# A minibinder for a Nitrosopumilus output domain-containing protein

The binder covers a largely helical surface of the Nitrosopumilus output domain-containing protein from Nitrososphaerota, where hydrophobic side chains lie among charged ones, beside strand residues and a short loop.

Target sequence: MNITESEAPYEVTAKTCGSKENGRKVIYSFVESFHNLSKDKNDIIISEIHACDRLKKYAIDDLDREVIESEITDLKMALDLLT

Starting binder, 94 residues: NKHKASEDEEAKLFNKIKILLRKIRSLLVKLIEAAKKGNKKEFRKVKKRIKKLIKELKNAAKELKKLSPEFKIIGPFLERFLDIIERLINFIRQ

Predicted structure:
């Protein structure tokens, strides 16, 4: 089951997409006026982690919860490797 | 014994991956500096170099999976990490 968080004033939002048969993943979207020119690479990854943390609150099946938690783990490890 | 040549190739691929990851880290700093300065030519040049290194890393990871059963766990993580990096550089605007 694909989910998305409720509308909020956040620059980055996350949702799950895909199917049980084809595999699920997390994808991101951002506000059109969002500019990354003044942001550190760390800030972008941190915002994605926070979006996944918010999205996890809406997960009702284990497949979505697992893919979201896996994404958070991957993002945290990527942040460590980049800093 | 029959894996000795494979172990030498594994070590070479691990070293290549490590070197390429360090290059990507350095180029990410340059990409952000070019974006802050508004240097569109340098930004595109650095972004292309990062994408090239991502492809090289993905190829190295695929080769390492063939040679090392233990790398079957680590390889998919490296590929996901590189997808995160590619998303990051596409997210940064000039």
């Amino acid at each position: 089951m694909n989910i998305t968080e409720s509308e909020a004033p956040y620059e980055v939002t996350a949702k799950t997409c895909g199917s049980k048969e084809n595999g699920r993943k997390v994808i991101y979207s951002f506000v059109e006026s969002f500019h990354n020119l003044s942001k550190d690479k760390n800030d972008i990854i941190i915002s994605e982690i926070h979006a996944c943390d918010r999205l996890k609150k809406y997960a009702i099946d284990d497949l979505d919860r697992e893919v979201i938690e896996s994404e958070i783990t991957d993002l945290k490890m990527a942040l460590d490797l980049l800093t | 014994n029959k894996h000795k040549a494979s172990e030498d190739e594994e070590a070479k691929l691990f070293n290549k991956i490590k070197i390429l990851l360090r290059k990507i880290r350095s180029l990410l700093v340059k990409l952000i500096e070019a974006a802050k300065k508004g240097n569109k030519k340098e930004f595109r040049k650095v972004k292309k170099r990062i994408k090239k290194l991502i492809k090289e890393l993905k190829n190295a990871a695929k080769e390492l999976k063939k040679l090392s059963p233990e790398f079957k766990i680590i390889g998919p993580f490296l590929e996901r990490f590189l997808d995160i990096i590619e998303r990051l550089i596409n997210f940064i605007r000039q």

Nothing here is measured: all structures and effects on binding are computed predictions. The binder meets the target through its first and third helices. Each variant is made from the current lead, the best design so far, and every swap is in the binder.

## F81L, F91P and R93P

On helix 3, F81 touches target A78 and L81, and F91 touches target F30, F34 and I44. R93, in the tail, has no stable partner. These swaps render the binder less potent in prediction. No reliable placement emerges, plausibly because proline disrupts the helix end while aromatic packing is lost.

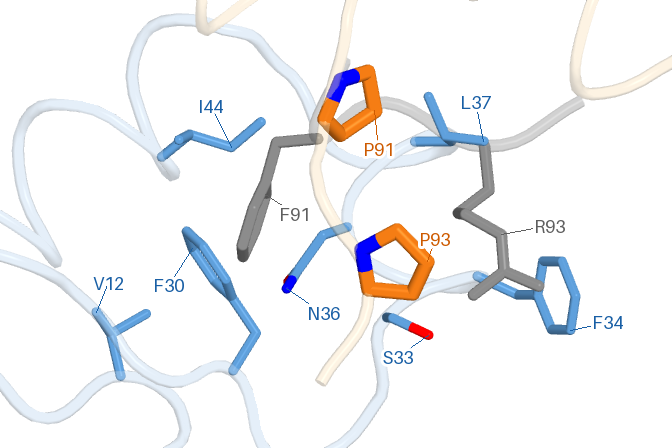
F91P and R93P near target F30, F34 and I44, with old side chains gray, new ones orange and target residues blue. In every panel, a dashed line is a polar contact in that particular model; the text goes by what most predictions agree on, which may be fewer bonds.

## L28A and I32V

On helix 1, L28 rests against target K41, and I32 against target D40 and K41. The variant is predicted to be a worse binder than the current lead. Its position is uncertain; shortening both side chains may leave too little packing around target K41.

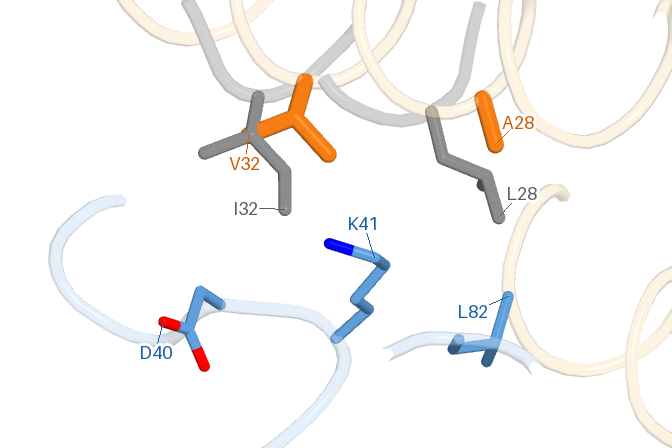
L28A and I32V beside target D40, K41 and L82.

## I32T, A60L and R80K

I32 touches target D40 and K41, A60 on helix 2 has no regular contact, and R80 on helix 3 forms a salt bridge with target D74. The thing to know about this set is that it strengthens the modelled interaction, and it becomes the current lead.

T32 stays against target D40, while K80 bridges to target E71 and still touches D74. A small polar residue may suit the acidic loop, and L60 may steady the binder's fold, but their contributions cannot be separated.

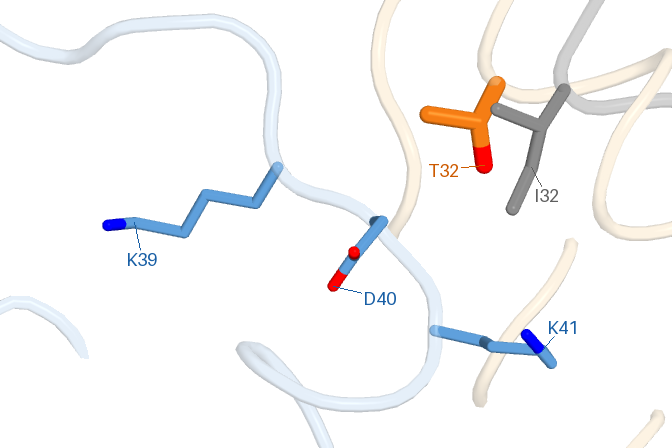
I32T beside target K39, D40 and K41.

## R87I

R87, on helix 3, lies against target Y28 and pairs with target E48 and E71. R87I lowers the binder's predicted potency. The complex has no dependable geometry, probably because a short hydrocarbon chain offers those glutamates no counter-charge.

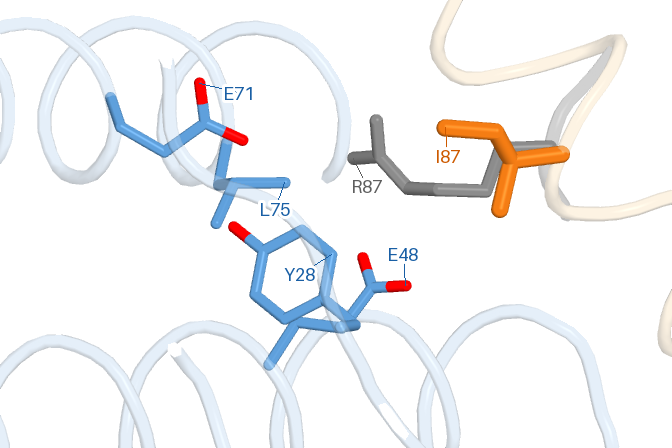
R87I among target Y28, E48, E71 and L75.

## K80R, L88T and R93A

K80 meets target E71 and D74, L88 on helix 3 covers target K41, I44 and I45, and R93 now pairs with target E32. This variant is expected to bind worse than the current lead. Its contacts are unresolved. Threonine may cover the isoleucines poorly, although the changes to charged residues could also matter.

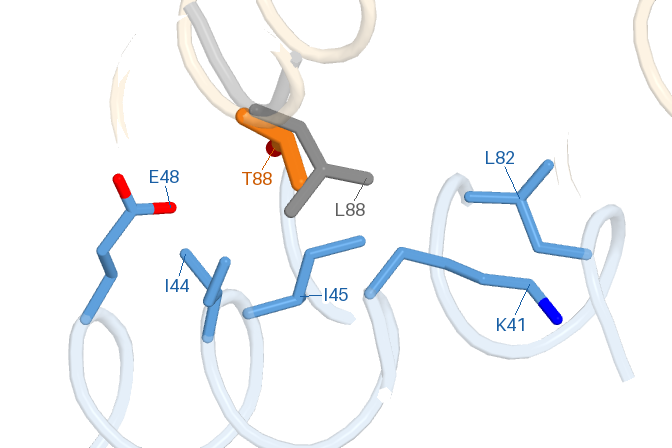
L88T facing target K41, I44 and I45.

## R87Y

Tyrosine replaces the arginine that reaches target Y28, E48 and E71. The swap greatly weakens the computed interaction. No trustworthy bound arrangement appears. Together with R87I, this suggests that bulk, even with a hydroxyl, cannot replace positive charge here.

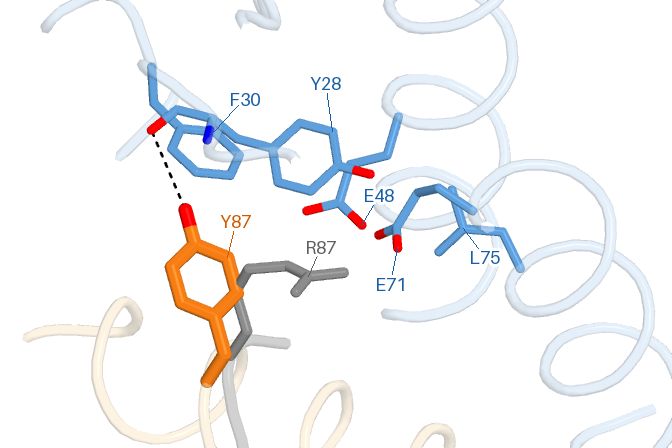
R87Y near target Y28, F30, E48 and E71.

## Q94N

Q94, the binder's C-terminal residue, has no lasting target contact. Q94N renders the binder neither more nor less potent in prediction, and is not kept. N94 is equally unengaged, as might be expected of a similar amide at a free end.

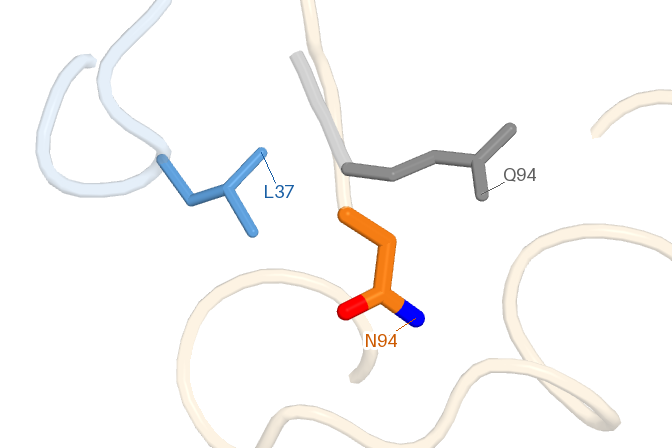
Q94N with target L37.

## F91V

In the current lead, F91 contacts target V12, F30 and I44. The F91V variant is a better predicted binder and takes over as lead.

V91 nestles against target F30, F34, H35 and I44, and its backbone hydrogen-bonds to that histidine. A compact hydrophobic side chain may let the end of helix 3 settle closer than the ring allows.

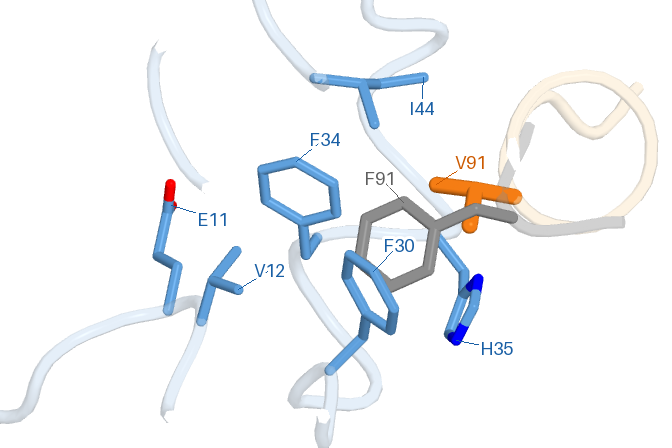
F91V among target V12, F30, F34, H35 and I44.

## I84K, I92F and R93S

I84 on helix 3 sits against target L75 and A78. In the tail, I92 touches target I44 and R93 hydrogen-bonds to target H35. Together the swaps sharply weaken the predicted interaction. The binder cannot be placed reliably. Burying lysine's charge is a likely cost, though either tail swap may contribute.

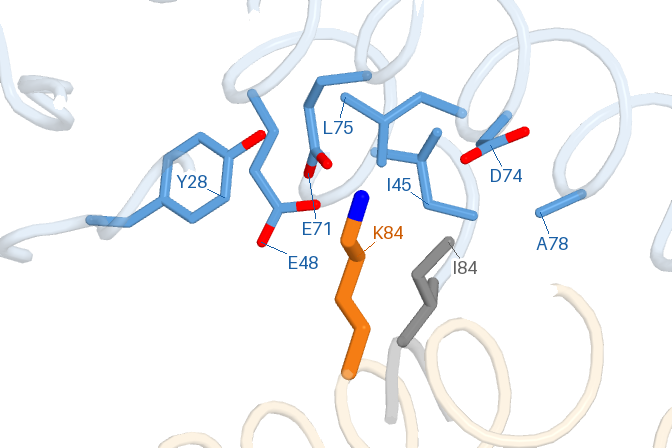
I84K, overlaid on the earlier design's pose, near target I45, L75 and A78.

## R25K, L28K and I92L

R25 on helix 1 touches target L82, L28 touches target K41 and L82, and I92 meets target I44. The combination renders the binder far less potent in prediction. No clear binding mode results. Repulsion between binder K28 and target K41 is one possible cause.

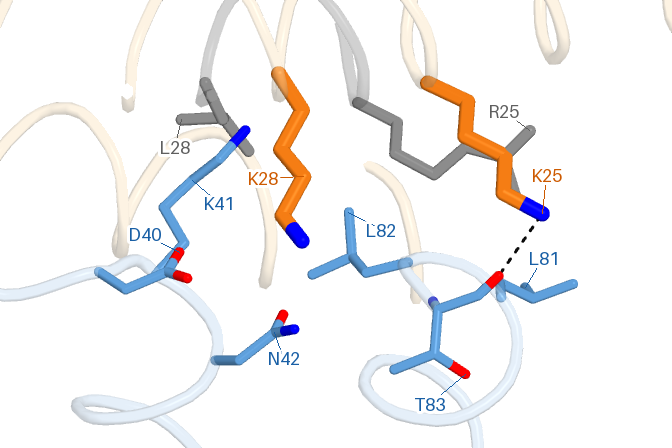
R25K and L28K near target K41, L81 and L82.

## R25Q, F81D and R93N

R25 contacts target L82, F81 covers target A78, L81 and L82, and R93 engages target H35. This variant is modelled as a far worse binder than the current lead. Its placement is unreliable. The likeliest liability among these swaps is aspartate, which would bring a charge onto a hydrophobic patch.

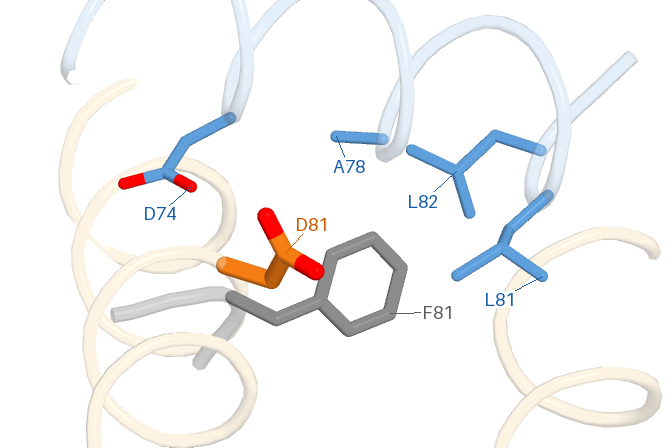
F81D, overlaid on the earlier design's pose, with target D74, A78, L81 and L82.

## K80I, F81L and V91T

K80 pairs with target E71, F81 spans target A78, L81 and L82, and V91 touches target F30, F34, H35 and I44. These swaps weaken the computed interaction.

I80 still touches target D74 but forms no salt bridge, and the new leucine misses target L81. T91 keeps the backbone bond to target H35 but no longer packs against it. Several small losses probably add up.

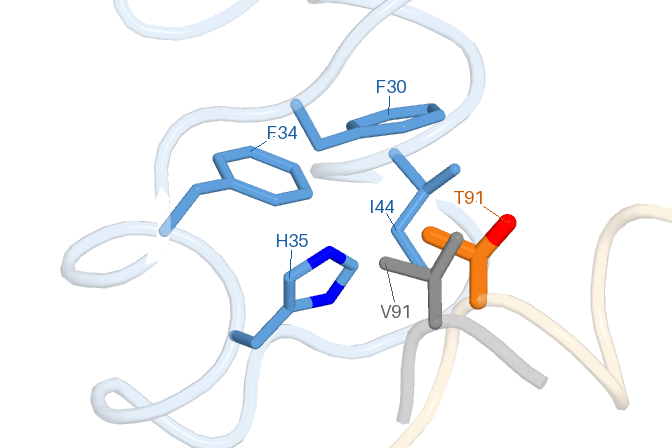
V91T among target F30, F34, H35 and I44.

## R25L and T32R

R25 leans on target L82, and T32 on target D40. The pair makes the binder much less potent in prediction.

L25 retains its partner and R32 gains a salt bridge to target D40, while binder L28 loses target L82. Helix 1 may shift, but the contacts do not explain so large a drop.

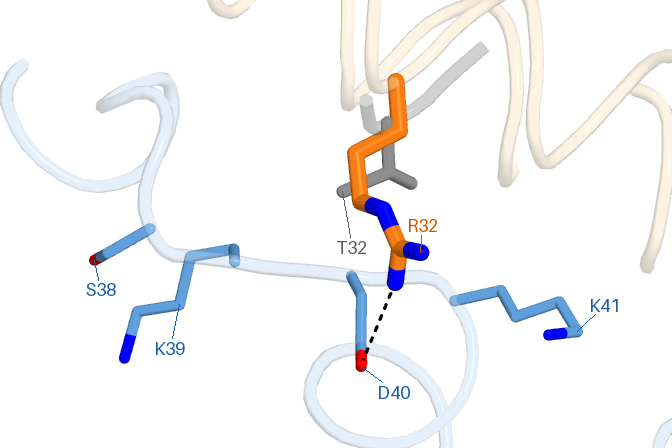
T32R beside target S38, K39, D40 and K41.

## I84H, V91Y and R93T

I84 touches target L75 and A78, V91 occupies the site around target F30 and F34, and R93 bonds to target H35. The variant is expected to bind far worse than the current lead. No credible complex emerges. Tyrosine may crowd a site where valine outperforms phenylalanine, and histidine may be too polar for position 84.

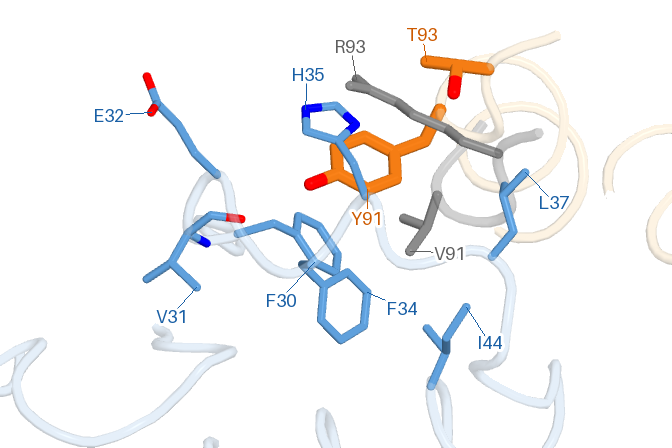
V91Y and R93T near target F30, E32, F34 and H35.

## R25L, R87A and N90E

R25 touches target L82, R87 engages target Y28 and E48, and N90 on helix 3 has no consistent partner. This set greatly weakens the predicted interaction.

L25 still meets target L82, but neither A87 nor E90 holds a contact. Binder L28 also loses target L82, and T32 loses target D40. The result fits a need for R87, yet R25L appears in the other poor variant with a similar L28 loss and may share the blame.

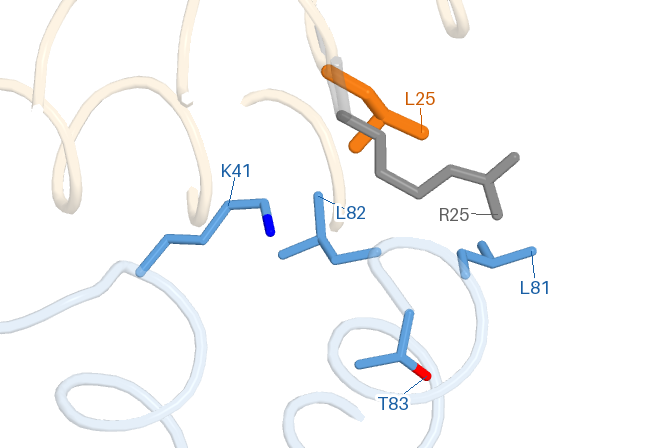
R25L near target K41, L81, L82 and T83.

## R25A and K36R

On helix 1, R25 rests on target L82 and K36 only grazes target S38. These swaps render the binder more potent in prediction, and both are carried forward.

A25 still reaches target L82, and R36 hydrogen-bonds to the backbone of target S38. That bond, reduced bulk at position 25, or both could account for the gain.

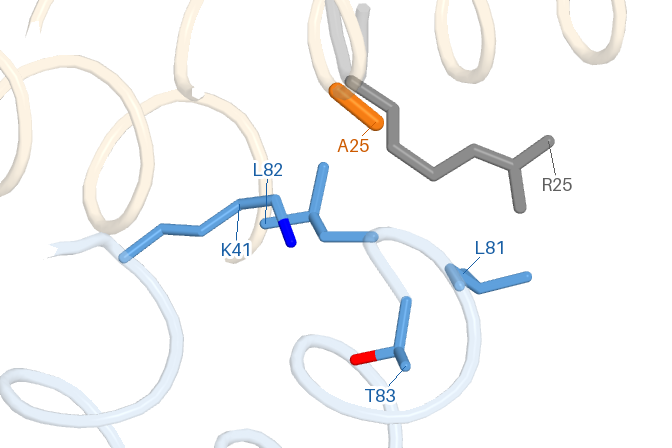
R25A near target K41, L81, L82 and T83.

## L21A

L21, on helix 1, makes no persistent target contact. The L21A variant is a better predicted binder than the current lead and replaces it.

A21 just brushes target L81 and L82. Binder I84 gains target I45, while L28 loses target L82 and R87 loses its bridge to target E71. Removing bulk may let the helices reseat, though these mixed changes give no clear explanation.

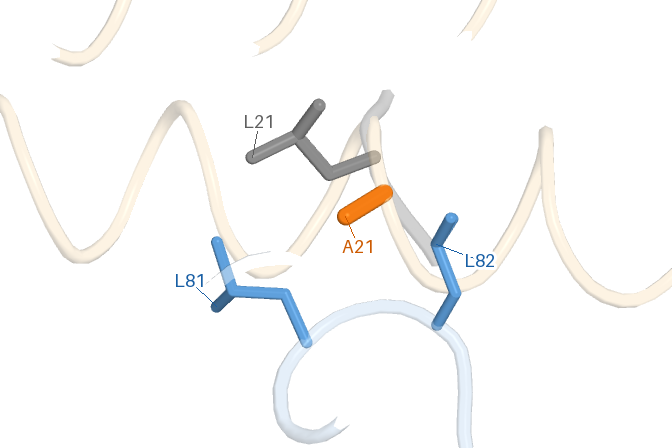
L21A beside target L81 and L82.

## I92M

I92, in the tail, touches target I44. The thing to know about I92M is that it leaves the predicted interaction about the same, so isoleucine stays.

M92 reaches target D40, K41 and I44. Binder L28 regains target L82 and R36 settles against target S38, but T32 loses a hydrogen bond to the backbone of target K39. Gains and losses may cancel.

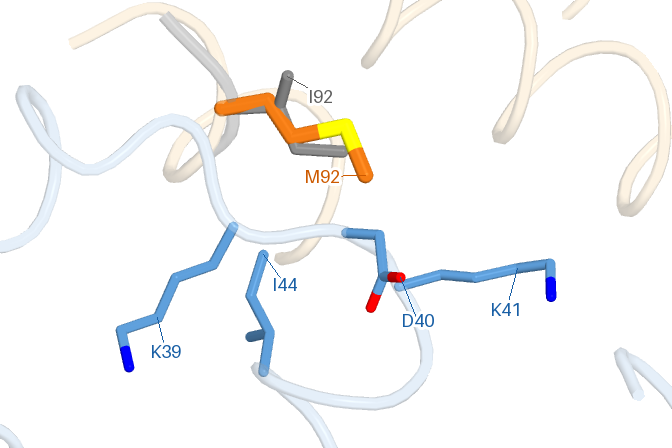
I92M near target K39, D40, K41 and I44.

## The design with L21A, R25A, I32T, K36R, A60L, R80K and F91V

This design is the best overall. It is predicted to bind far better than the starting binder, and its interface is modelled with confidence.

Final sequence: NKHKASEDEEAKLFNKIKILARKIASLLVKLTEAARKGNKKEFRKVKKRIKKLIKELKNLAKELKKLSPEFKIIGPFLEKFLDIIERLINVIRQ

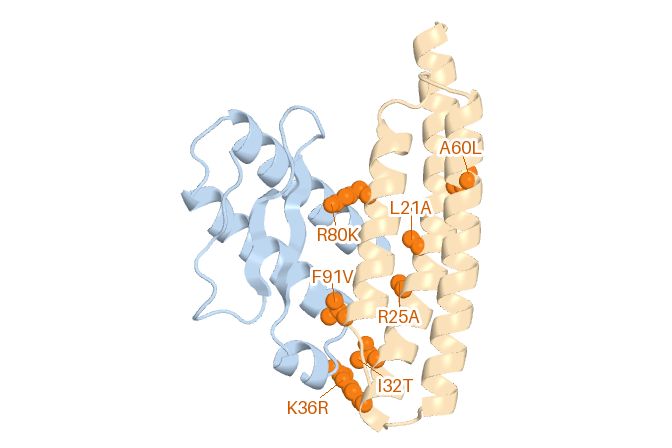
The whole final complex, with the target pale blue, the binder pale orange and side chains that differ from the start as orange spheres.

## What this target wants from a binder

The predictions favor a hydrophobic face on binder helix 3. F77 and F81 cover the target helix around M77, A78, L81 and L82, while I84 and L88 together meet target I44, I45 and L75. At position 91, compact valine is preferred to phenylalanine against target F30, F34 and H35.

They also favor positive charge beside that face. R87, next to target Y28 and E48, has the clearest support. K80 pairs with target E71 and R93 with target E32, though neither is tested alone.

On helix 1, the favored pattern is alanine at 21 and 25 near target L82, leucine at 28 against target K41, and T32 and R36 bonding to the backbone of the target loop. Of these, only alanine at 21 is tested in isolation.

The predictions argue against removing the charge at 87. With less certainty, since the swaps come in groups, they also disfavor charged residues at 28, 81 or 84, threonine at 88, proline near the C-terminus, tyrosine at 91, leucine at 25 and arginine at 32.